# Mutating a helical minibinder against a COQ10 START domain protein

The target was the Coenzyme Q-binding protein COQ10 START domain-containing protein from Solirubrobacterales, possibly one domain of it.

Target sequence: MSTMAEHSEVLDAEPGRCFDAVAAFDTYPEWMPAFRAVQVLERDAEGRGVLVEFRIDAKLREVRYVLRHHLDAPRRISWDYVEGDAKDVDGEWRFEDAGEGRTRVTYSVAFDVGGFVPASVKRALAEQAVRSSLAALARRVGAA

Starting binder, 78 residues: MKKKLTKKEKKKKKKKEFLRRVIEIIKNFLKIAKIFIKEIKKTKNEKNRKNLFEWLKITYYMFLDYIKFEYKEYKKSQ

Folding the sequences together gives this model.
């Protein structure tokens, strides 16, 4: 059990807005780079996506995986890896009230992409994914 | 009087902020590329080296996409 990359940032939006933006999985191609398509396969009773297929445009190939999400609105989004081109994709989002209409957002990610990929490379890739995702979220929720 | 920015000065300030963010993205990519190159040099197995190089290419394209999105956001602010 290796420590995954983790980053926190205070965003200028309420926890519910941050949560809703992240939980709107099928909008990712609009505001996160590299997502080619996202398809919600199953929804919960409130209409939120739970089982979701992601397709990543890696230019030379498409990378596909399916995650089953666990939604604890507005505080937490986590998931289990179901299937796909990686061996595992683990992580979570946390949304903590930071007062004054702001949220401390924490994002943690660990990848197991199969084949030979050294731990230092995996960690560096995870760190960039976390930083890129937080930057994208900040713009998505800060514009409103 | 002095505190109020002209339209031209506001555009210049936004351009500087955009360039700063792009430079930061490039710096981060270069840090990661150094790690990949180090690992590729250490790795003797041909299949494993090819896998690392392929991941470096994927990483390169991901960072290009992030730069493209920065430019798109900058254009919206004009």
């Amino acid at each position: 059990m290796s420590t995954m990359a983790e980053h926190s940032e205070v965003l200028d939006a309420e926890p519910g807005r941050c949560f809703d933006a992240v939980a709107a999985f099928d909008t990712y191609p609009e505001w996160m780079p590299a997502f080619r398509a996202v398809q919600v396969l199953e929804r919960d009773a409130e209409g939120r996506g739970v089982l979701v297929e992601f397709r990543i445009d890696a230019k030379l190939r498409e990378v596909r995986y399916v995650l089953r999400h666990h939604l604890d609105a507005p505080r937490r989004i986590s998931w289990d890896y179901v299937e796909g081109d990686a061996k595992d994709v683990d992580g979570e989002w946390r949304f903590e009230d930071a007062g004054e209409g702001r949220t401390r957002v924490t994002y943690s990610v660990a990848f197991d992409v199969g084949g030979f990929v050294p731990a230092s490379v995996k960690r560096a890739l995870a760190e960039q994914a976390v930083r890129s995702s937080l930057a994208a979220l900040a713009r998505r929720v800060g514009a409103a | 009087m002095k505190k109020k920015l002209t339209k031209k000065e506001k555009k210049k300030k936004k351009k500087k902020e955009f360039l700063r963010r792009v430079i930061e993205i490039i710096k981060n990519f270069l840090k990661i590329a150094k790690i990949f190159i180090k690992e590729i040099k250490k790795t003797k197995n041909e299949k494993n080296r090819k896998n690392l190089f392929e991941w470096l290419k994927i990483t390169y394209y991901m960072f290009l996409d992030y730069i493209k999105f920065e430019y798109k956001e900058y254009k919206k602010s004009q």

The site comprised the target helix running from Ser120 to Arg139, the loop before it (Val113 to Pro118), and patches around Trp31 and Lys59. The binder lay against it with two helices. Every structure and outcome here was computed, and none was measured. Each variant was made from the running best, initially the starting binder.

## F63L/F69N

In helix 2, binder Phe63 packed on target Gln128, and Phe69 on target Trp31, Met32 and Pro33. Benchmarked against the running best, the variant ranked about equally for predicted binding. Leu63 had no steady contact and Asn69 only grazed target Arg139, so neither ring seemed essential here.

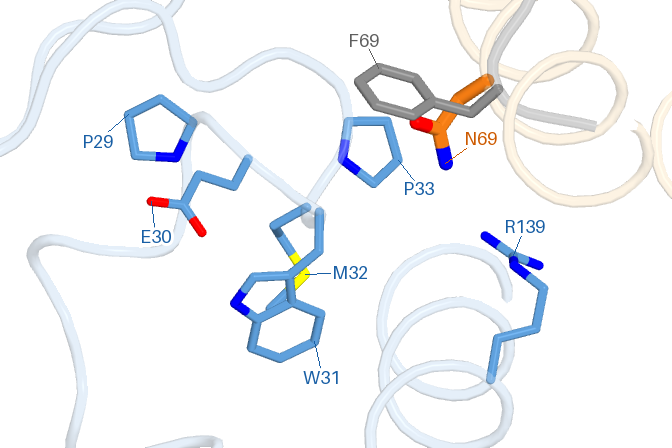
F69N near target Trp31, Met32, Pro33 and Arg139, with the old side chain gray, the new one orange and target residues blue. Only one of the repeated predictions is pictured each time, with dashes for its possible hydrogen bonds; only those that persist from model to model count as bonds in the text.

## E39N

Binder Glu39, in helix 1, packed on target Pro118 and Val121 and hydrogen-bonded to Ser120. Modelled binding stayed flat. Asn39 kept only the proline contact, suggesting that the hydrogen bond contributed little overall.

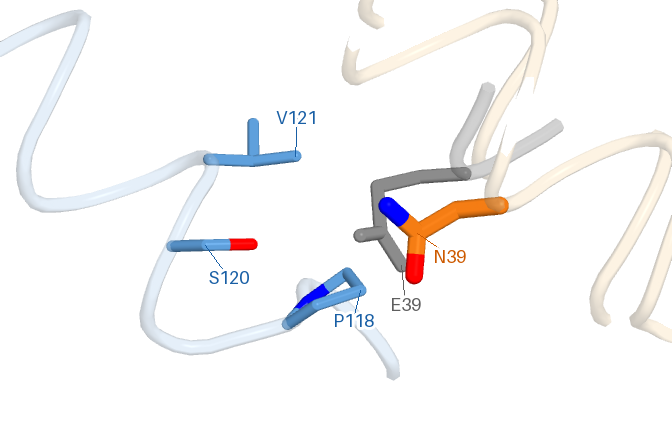
E39N beside target Pro118, Ser120 and Val121.

## F63Y/E70W

Binder Phe63 lay on target Gln128, while Glu70 formed a salt bridge with target Arg139. The prediction was essentially no change in affinity. Tyr63 preserved its contact, and Trp70 packed on target Ala135 and Arg139. Binder Glu73 took over the salt bridge, perhaps compensating.

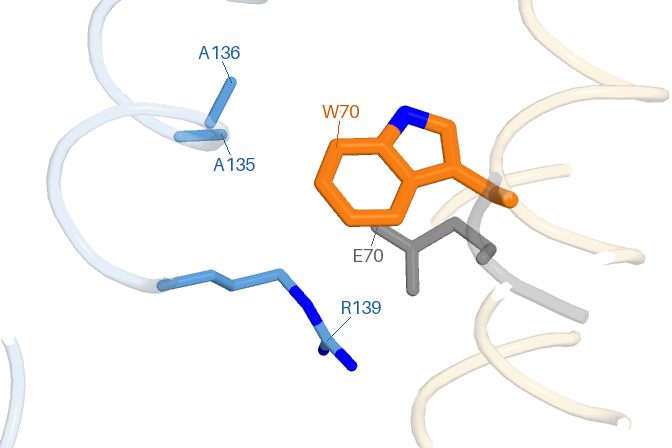
E70W with target Ala135 and Arg139.

## K12E/I58A

Binder Lys12, in helix 1, had no steady target contact, and Ile58, in helix 2, packed on target Ala58. Predicted recognition improved, and this variant became the running best. Binder Ala58 met target Lys59 and Leu60, and binder Met62 also reached that lysine. A smaller side chain may have let the loop settle closer, though Glu12, still without contact, could have helped by reducing the binder's positive charge.

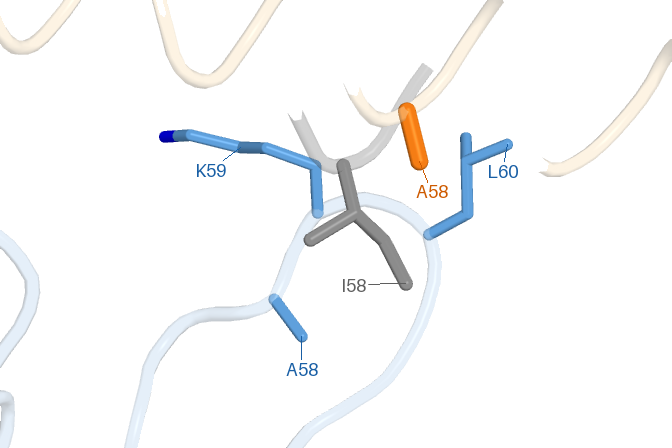
I58A facing target Ala58, Lys59 and Leu60.

## K72N

Binder Lys72, late in helix 2, made no lasting contact with the target. The variant ranked level with the running best for computed binding. Asn72 made none either, as expected outside the interface.

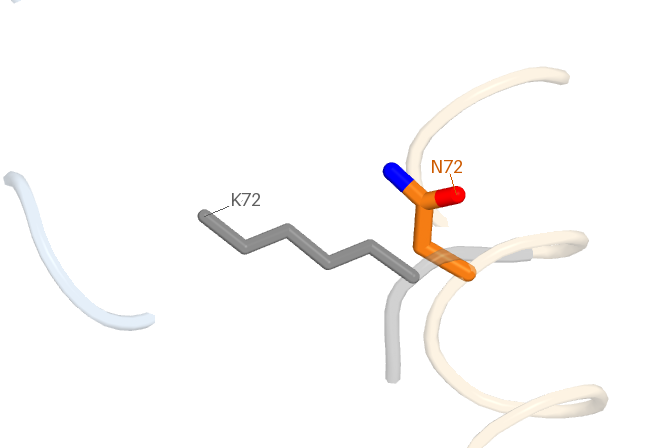
K72N, with no target residue close enough to draw.

## F63W

This mutation enlarged the ring at binder position 63, which had lain on target Gln128 in the starting design. Predicted binding held steady. Trp63 found no stable partner, while helix 1 gained some packing and lost a hydrogen bond. Position 63 appeared permissive.

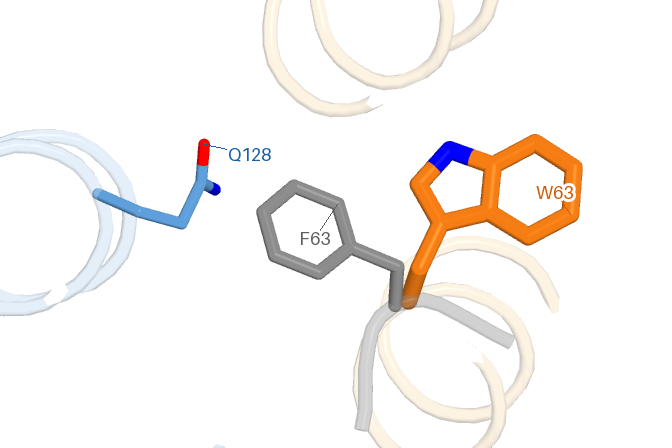
F63W near target Gln128.

## T43Y/N51I

Binder Thr43, in the connecting loop, brushed target Phe116, and Asn51, in helix 2, hydrogen-bonded to that residue's backbone. Computed affinity was about unchanged. Tyr43 packed on target Pro118 and Ile51 on Phe116, so nonpolar contact may have offset the lost bond.

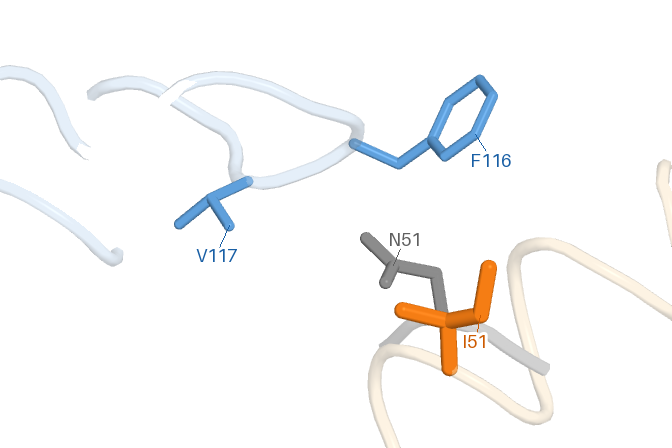
N51I beside target Phe116 and Val117.

## L52M/Y66T

In helix 2, binder Leu52 packed on target Phe116 and Pro118, and Tyr66 on target Pro33, Gln128 and Ser132. Modelled recognition was poorer, and the variant was dropped. Met52 held only Pro118, Thr66 had no steady contact, and binder Phe69 left target Pro33. Threonine was probably too short to span the tyrosine's partners, although either mutation could have been responsible.

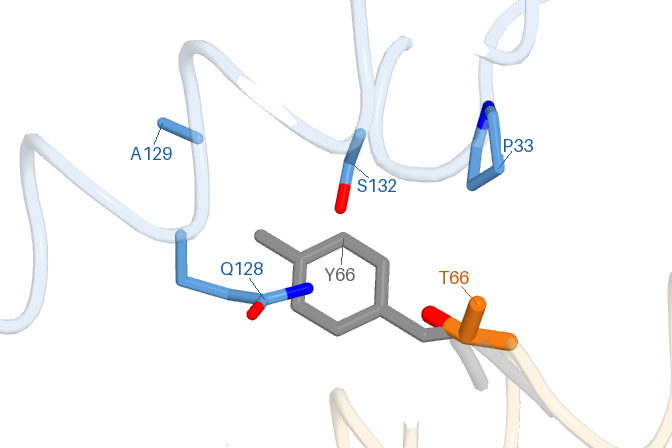
Y66T with target Pro33, Gln128 and Ser132.

## Y61K

Binder Tyr61, in helix 2, rested on target Lys59. The variant ranked alongside the running best for predicted binding. Lys61 packed on the same residue despite their like charges, possibly because long, flexible side chains can touch while keeping their tips apart.

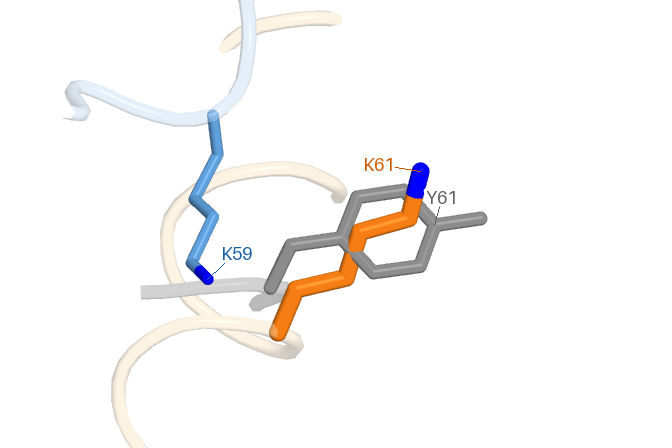
Y61K next to target Lys59.

## I32R

Binder Ile32, in helix 1, packed on target Ala124 and Leu125. Computed binding barely moved. Arg32 packed on target Ala124 and Gln128 and hydrogen-bonded to the latter, but binder Asn28 lost its own bond to that glutamine, which looked like an even trade.

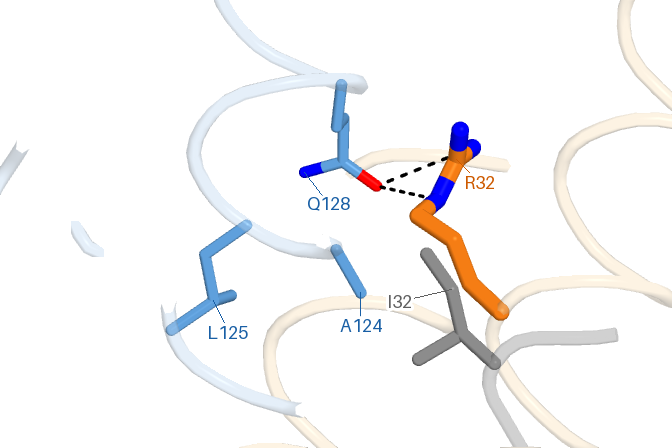
I32R against target Ala124, Leu125 and Gln128.

## T59K

Binder Thr59, in helix 2, packed on target Leu125. The predicted result was a large gain of affinity, making this the running best. Binder Lys59 kept the leucine contact and added a hydrogen bond to target Gln128. Lysine plausibly suited this spot because its hydrocarbon stem could cover the leucine while its amine reached the amide. Elsewhere, binder Arg21 gained a hydrogen bond to the backbone of target Ala135, while binder Asn28 and Asn51 lost theirs to the target.

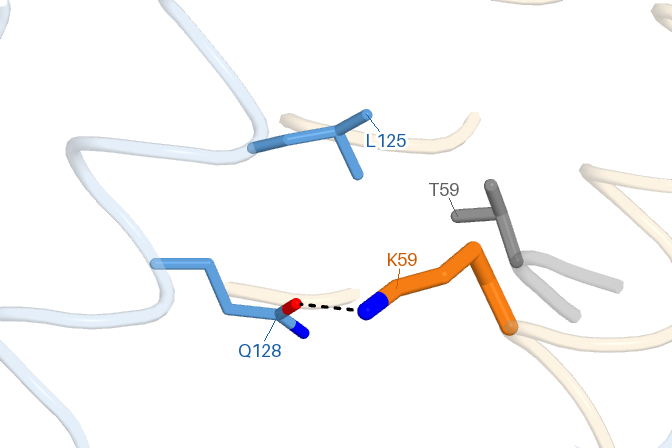
T59K with target Leu125 and Gln128.

## I35E/F69L

Binder Ile35, in helix 1, covered target Ser120, Val121 and Ala124, while Phe69 lay on target Trp31 and Pro33. Predicted recognition was far poorer, so the running best stood. Glu35 hydrogen-bonded to Ser120 but lost Val121, and Leu69 had no steady contact. Since an earlier variant had tolerated losing Phe69, a charge on this largely nonpolar patch was the likelier cause, though it was not tested alone.

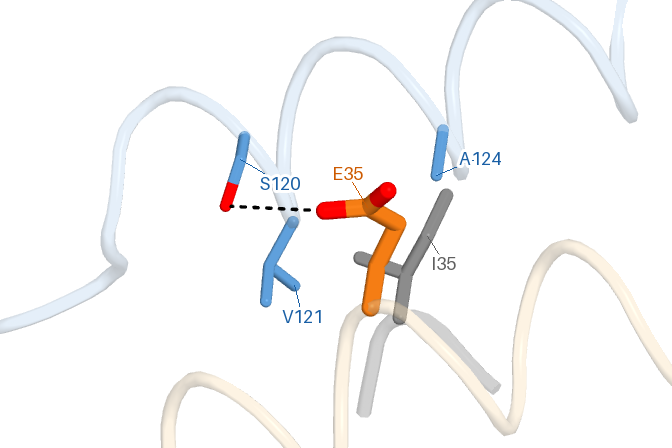
I35E facing target Ser120, Val121 and Ala124.

## E39L/D65L

Binder Glu39 sat on target Pro118 and Val121 and bonded to Ser120. Binder Asp65, in helix 2, formed a salt bridge with target Lys59, close to target Asp57. The variant ranked far below the running best for predicted binding and was discarded. It could not be placed reliably on the target, so its contacts offered no explanation. The tolerance of E39N hinted that Asp65 mattered more, but leucine at 39 might also have been harmful.

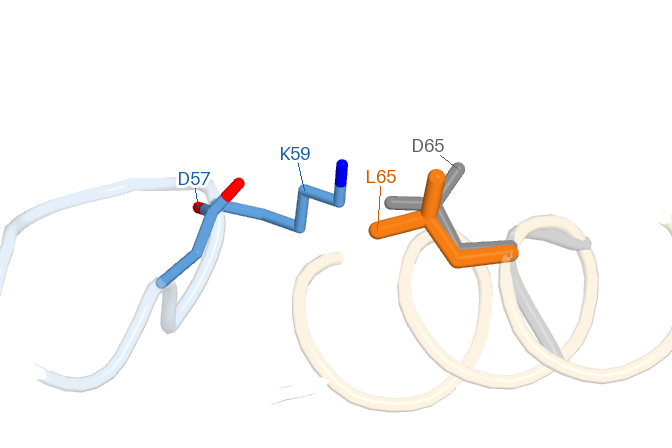
D65L near target Asp57 and Lys59, with the variant laid onto the earlier design's pose.

## L52I/E73Y

Binder Leu52 touched target Pro118, and Glu73, in helix 2, touched target Arg139. Modelled binding fell sharply, and neither mutation was kept. Both new residues retained those partners, and Ile52 added target Phe116, so the contacts did not readily explain the drop. Branching near the helix backbone, or losing an acid beside the arginine, may have been costly.

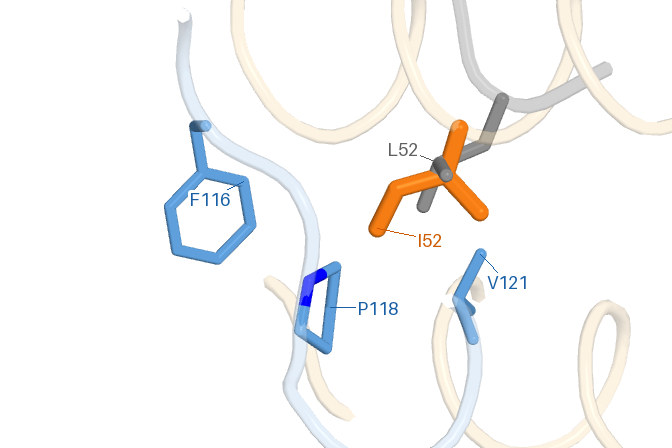
L52I with target Phe116, Pro118 and Val121.

## N28Q

Binder Asn28, in helix 1, only skimmed target Arg131. The calculation gave a gain of affinity, and the variant became the running best. Gln28 lightly touched target Gln128 as well as Arg131, hardly enough to account for it. Glutamine's greater preference for helices may have contributed.

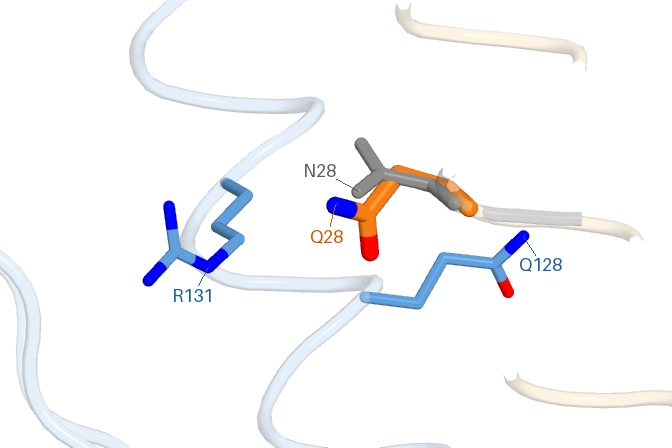
N28Q near target Gln128 and Arg131.

## A58L/Y66F

Binder Ala58 packed on target Leu60, and Tyr66 on target Pro33. Computed recognition was much poorer, and the variant was set aside. Leu58 met target Ala58 instead, binder Met62 lost target Lys59, and Phe66 packed on target Pro33 and Ala34. This roughly reversed the contacts gained with I58A, suggesting that bulk held the loop away, but the missing tyrosine hydroxyl could also have mattered.

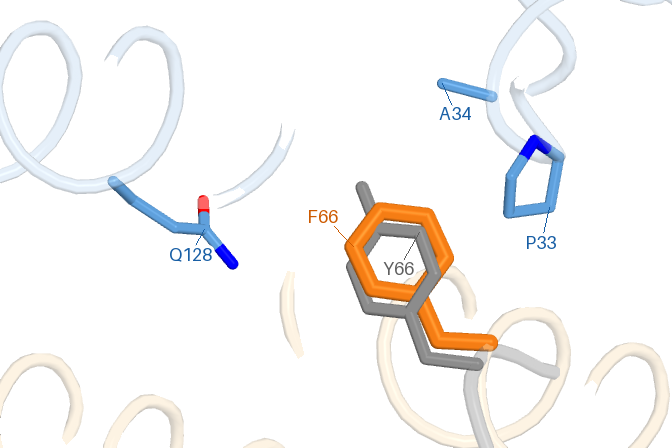
Y66F beside target Pro33, Ala34 and Gln128.

## I35V

Binder Ile35 now packed on target Ser120 and Val121. The variant matched the running best for predicted binding and did not replace it. Val35 touched both residues plus target Ala124, so a smaller nonpolar side chain apparently sufficed.

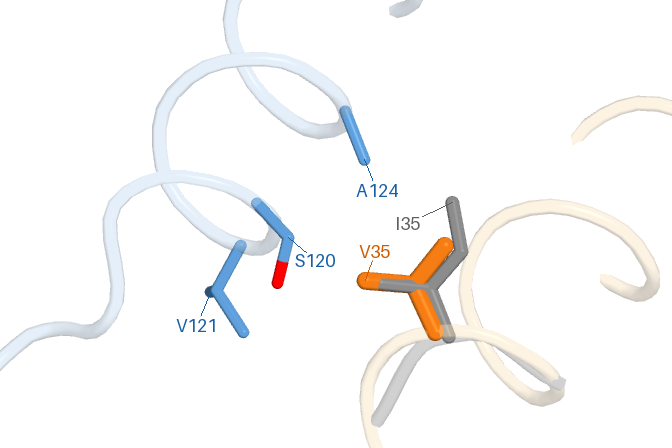
I35V against target Ser120, Val121 and Ala124.

## I32V/I35V

Binder Ile32 packed on target Ala124 and Gln128, one turn from Ile35 on target Ser120 and Val121. Modelled binding rose, and the pair became the running best. Val32 kept the same partners, and Val35 again added Ala124. Because I35V alone had been neutral, the gain pointed to I32V or the combination, perhaps through a snugger fit between helices.

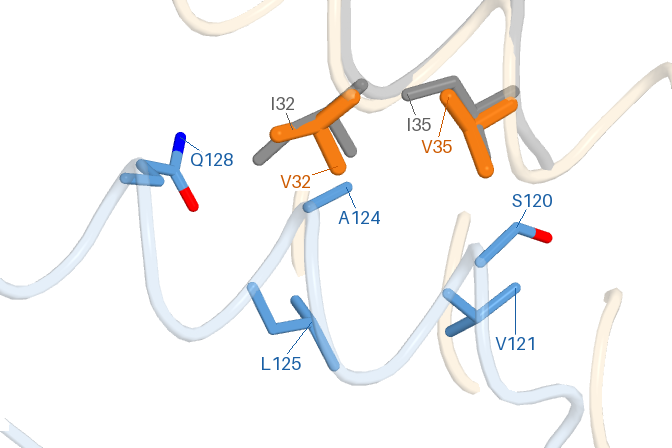
I32V/I35V along target Ser120, Val121, Ala124, Leu125 and Gln128.

## T43Y/F69W

Binder Thr43 packed on target Phe116, and Phe69 on target Trp31 and Pro33. The predicted outcome was a loss of affinity, leaving the running best in place. Tyr43 added target Pro118 and Trp69 added target Arg139, so more contact did not help. T43Y had been tolerated alongside N51I, which tentatively implicated the bulkier tryptophan.

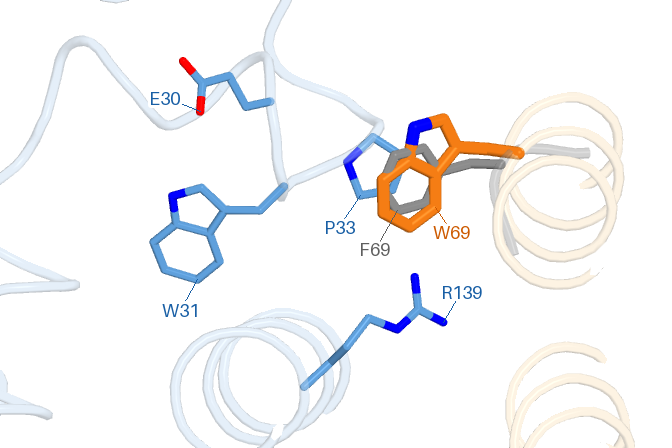
F69W among target Glu30, Trp31, Pro33 and Arg139.

## The resulting design

The overall best carried K12E/N28Q/I32V/I35V/I58A/T59K. It ranked far above the starting binder for predicted binding, with a confidently modelled interface.

Final sequence: MKKKLTKKEKKEKKKKEFLRRVIEIIKQFLKVAKVFIKEIKKTKNEKNRKNLFEWLKAKYYMFLDYIKFEYKEYKKSQ

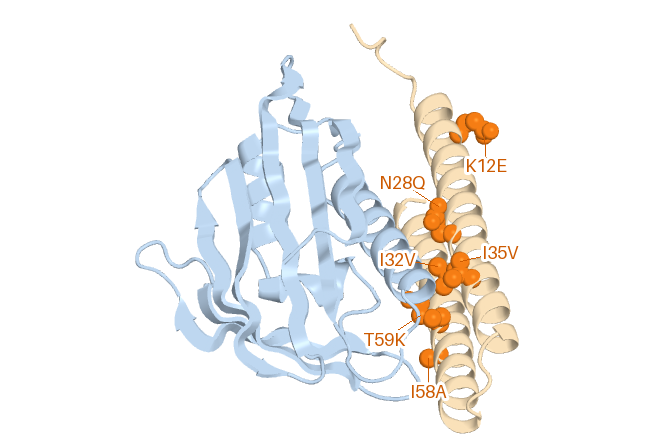
The whole final complex, with the target pale blue, the binder pale orange and side chains that differ from the start as orange spheres.

## What this target wants

The predictions favored nonpolar cover from target Val113 to Leu125, supplied by valines at binder positions 32 and 35 together with Phe36, Leu52 and Trp55, although Phe36 and Trp55 were never varied. The clearest single preference was lysine at binder position 59, lying on target Leu125 and bonding to Gln128. Glutamine was favored at binder position 28 and, less certainly, alanine at 58, facing target Leu60.

Around that core, the models supported keeping binder Asp65 opposite target Lys59, Tyr66 near target Pro33 and Ser132, and an acid near target Arg139. Binder positions 61, 63 and 72 tolerated the changes tried.

The predictions argued against charge at binder position 35, bulk at 58, tryptophan at 69, and replacing Leu52, Asp65, Tyr66 or Glu73. Each of those warnings came from paired mutations, so the blame on any one residue remained an inference.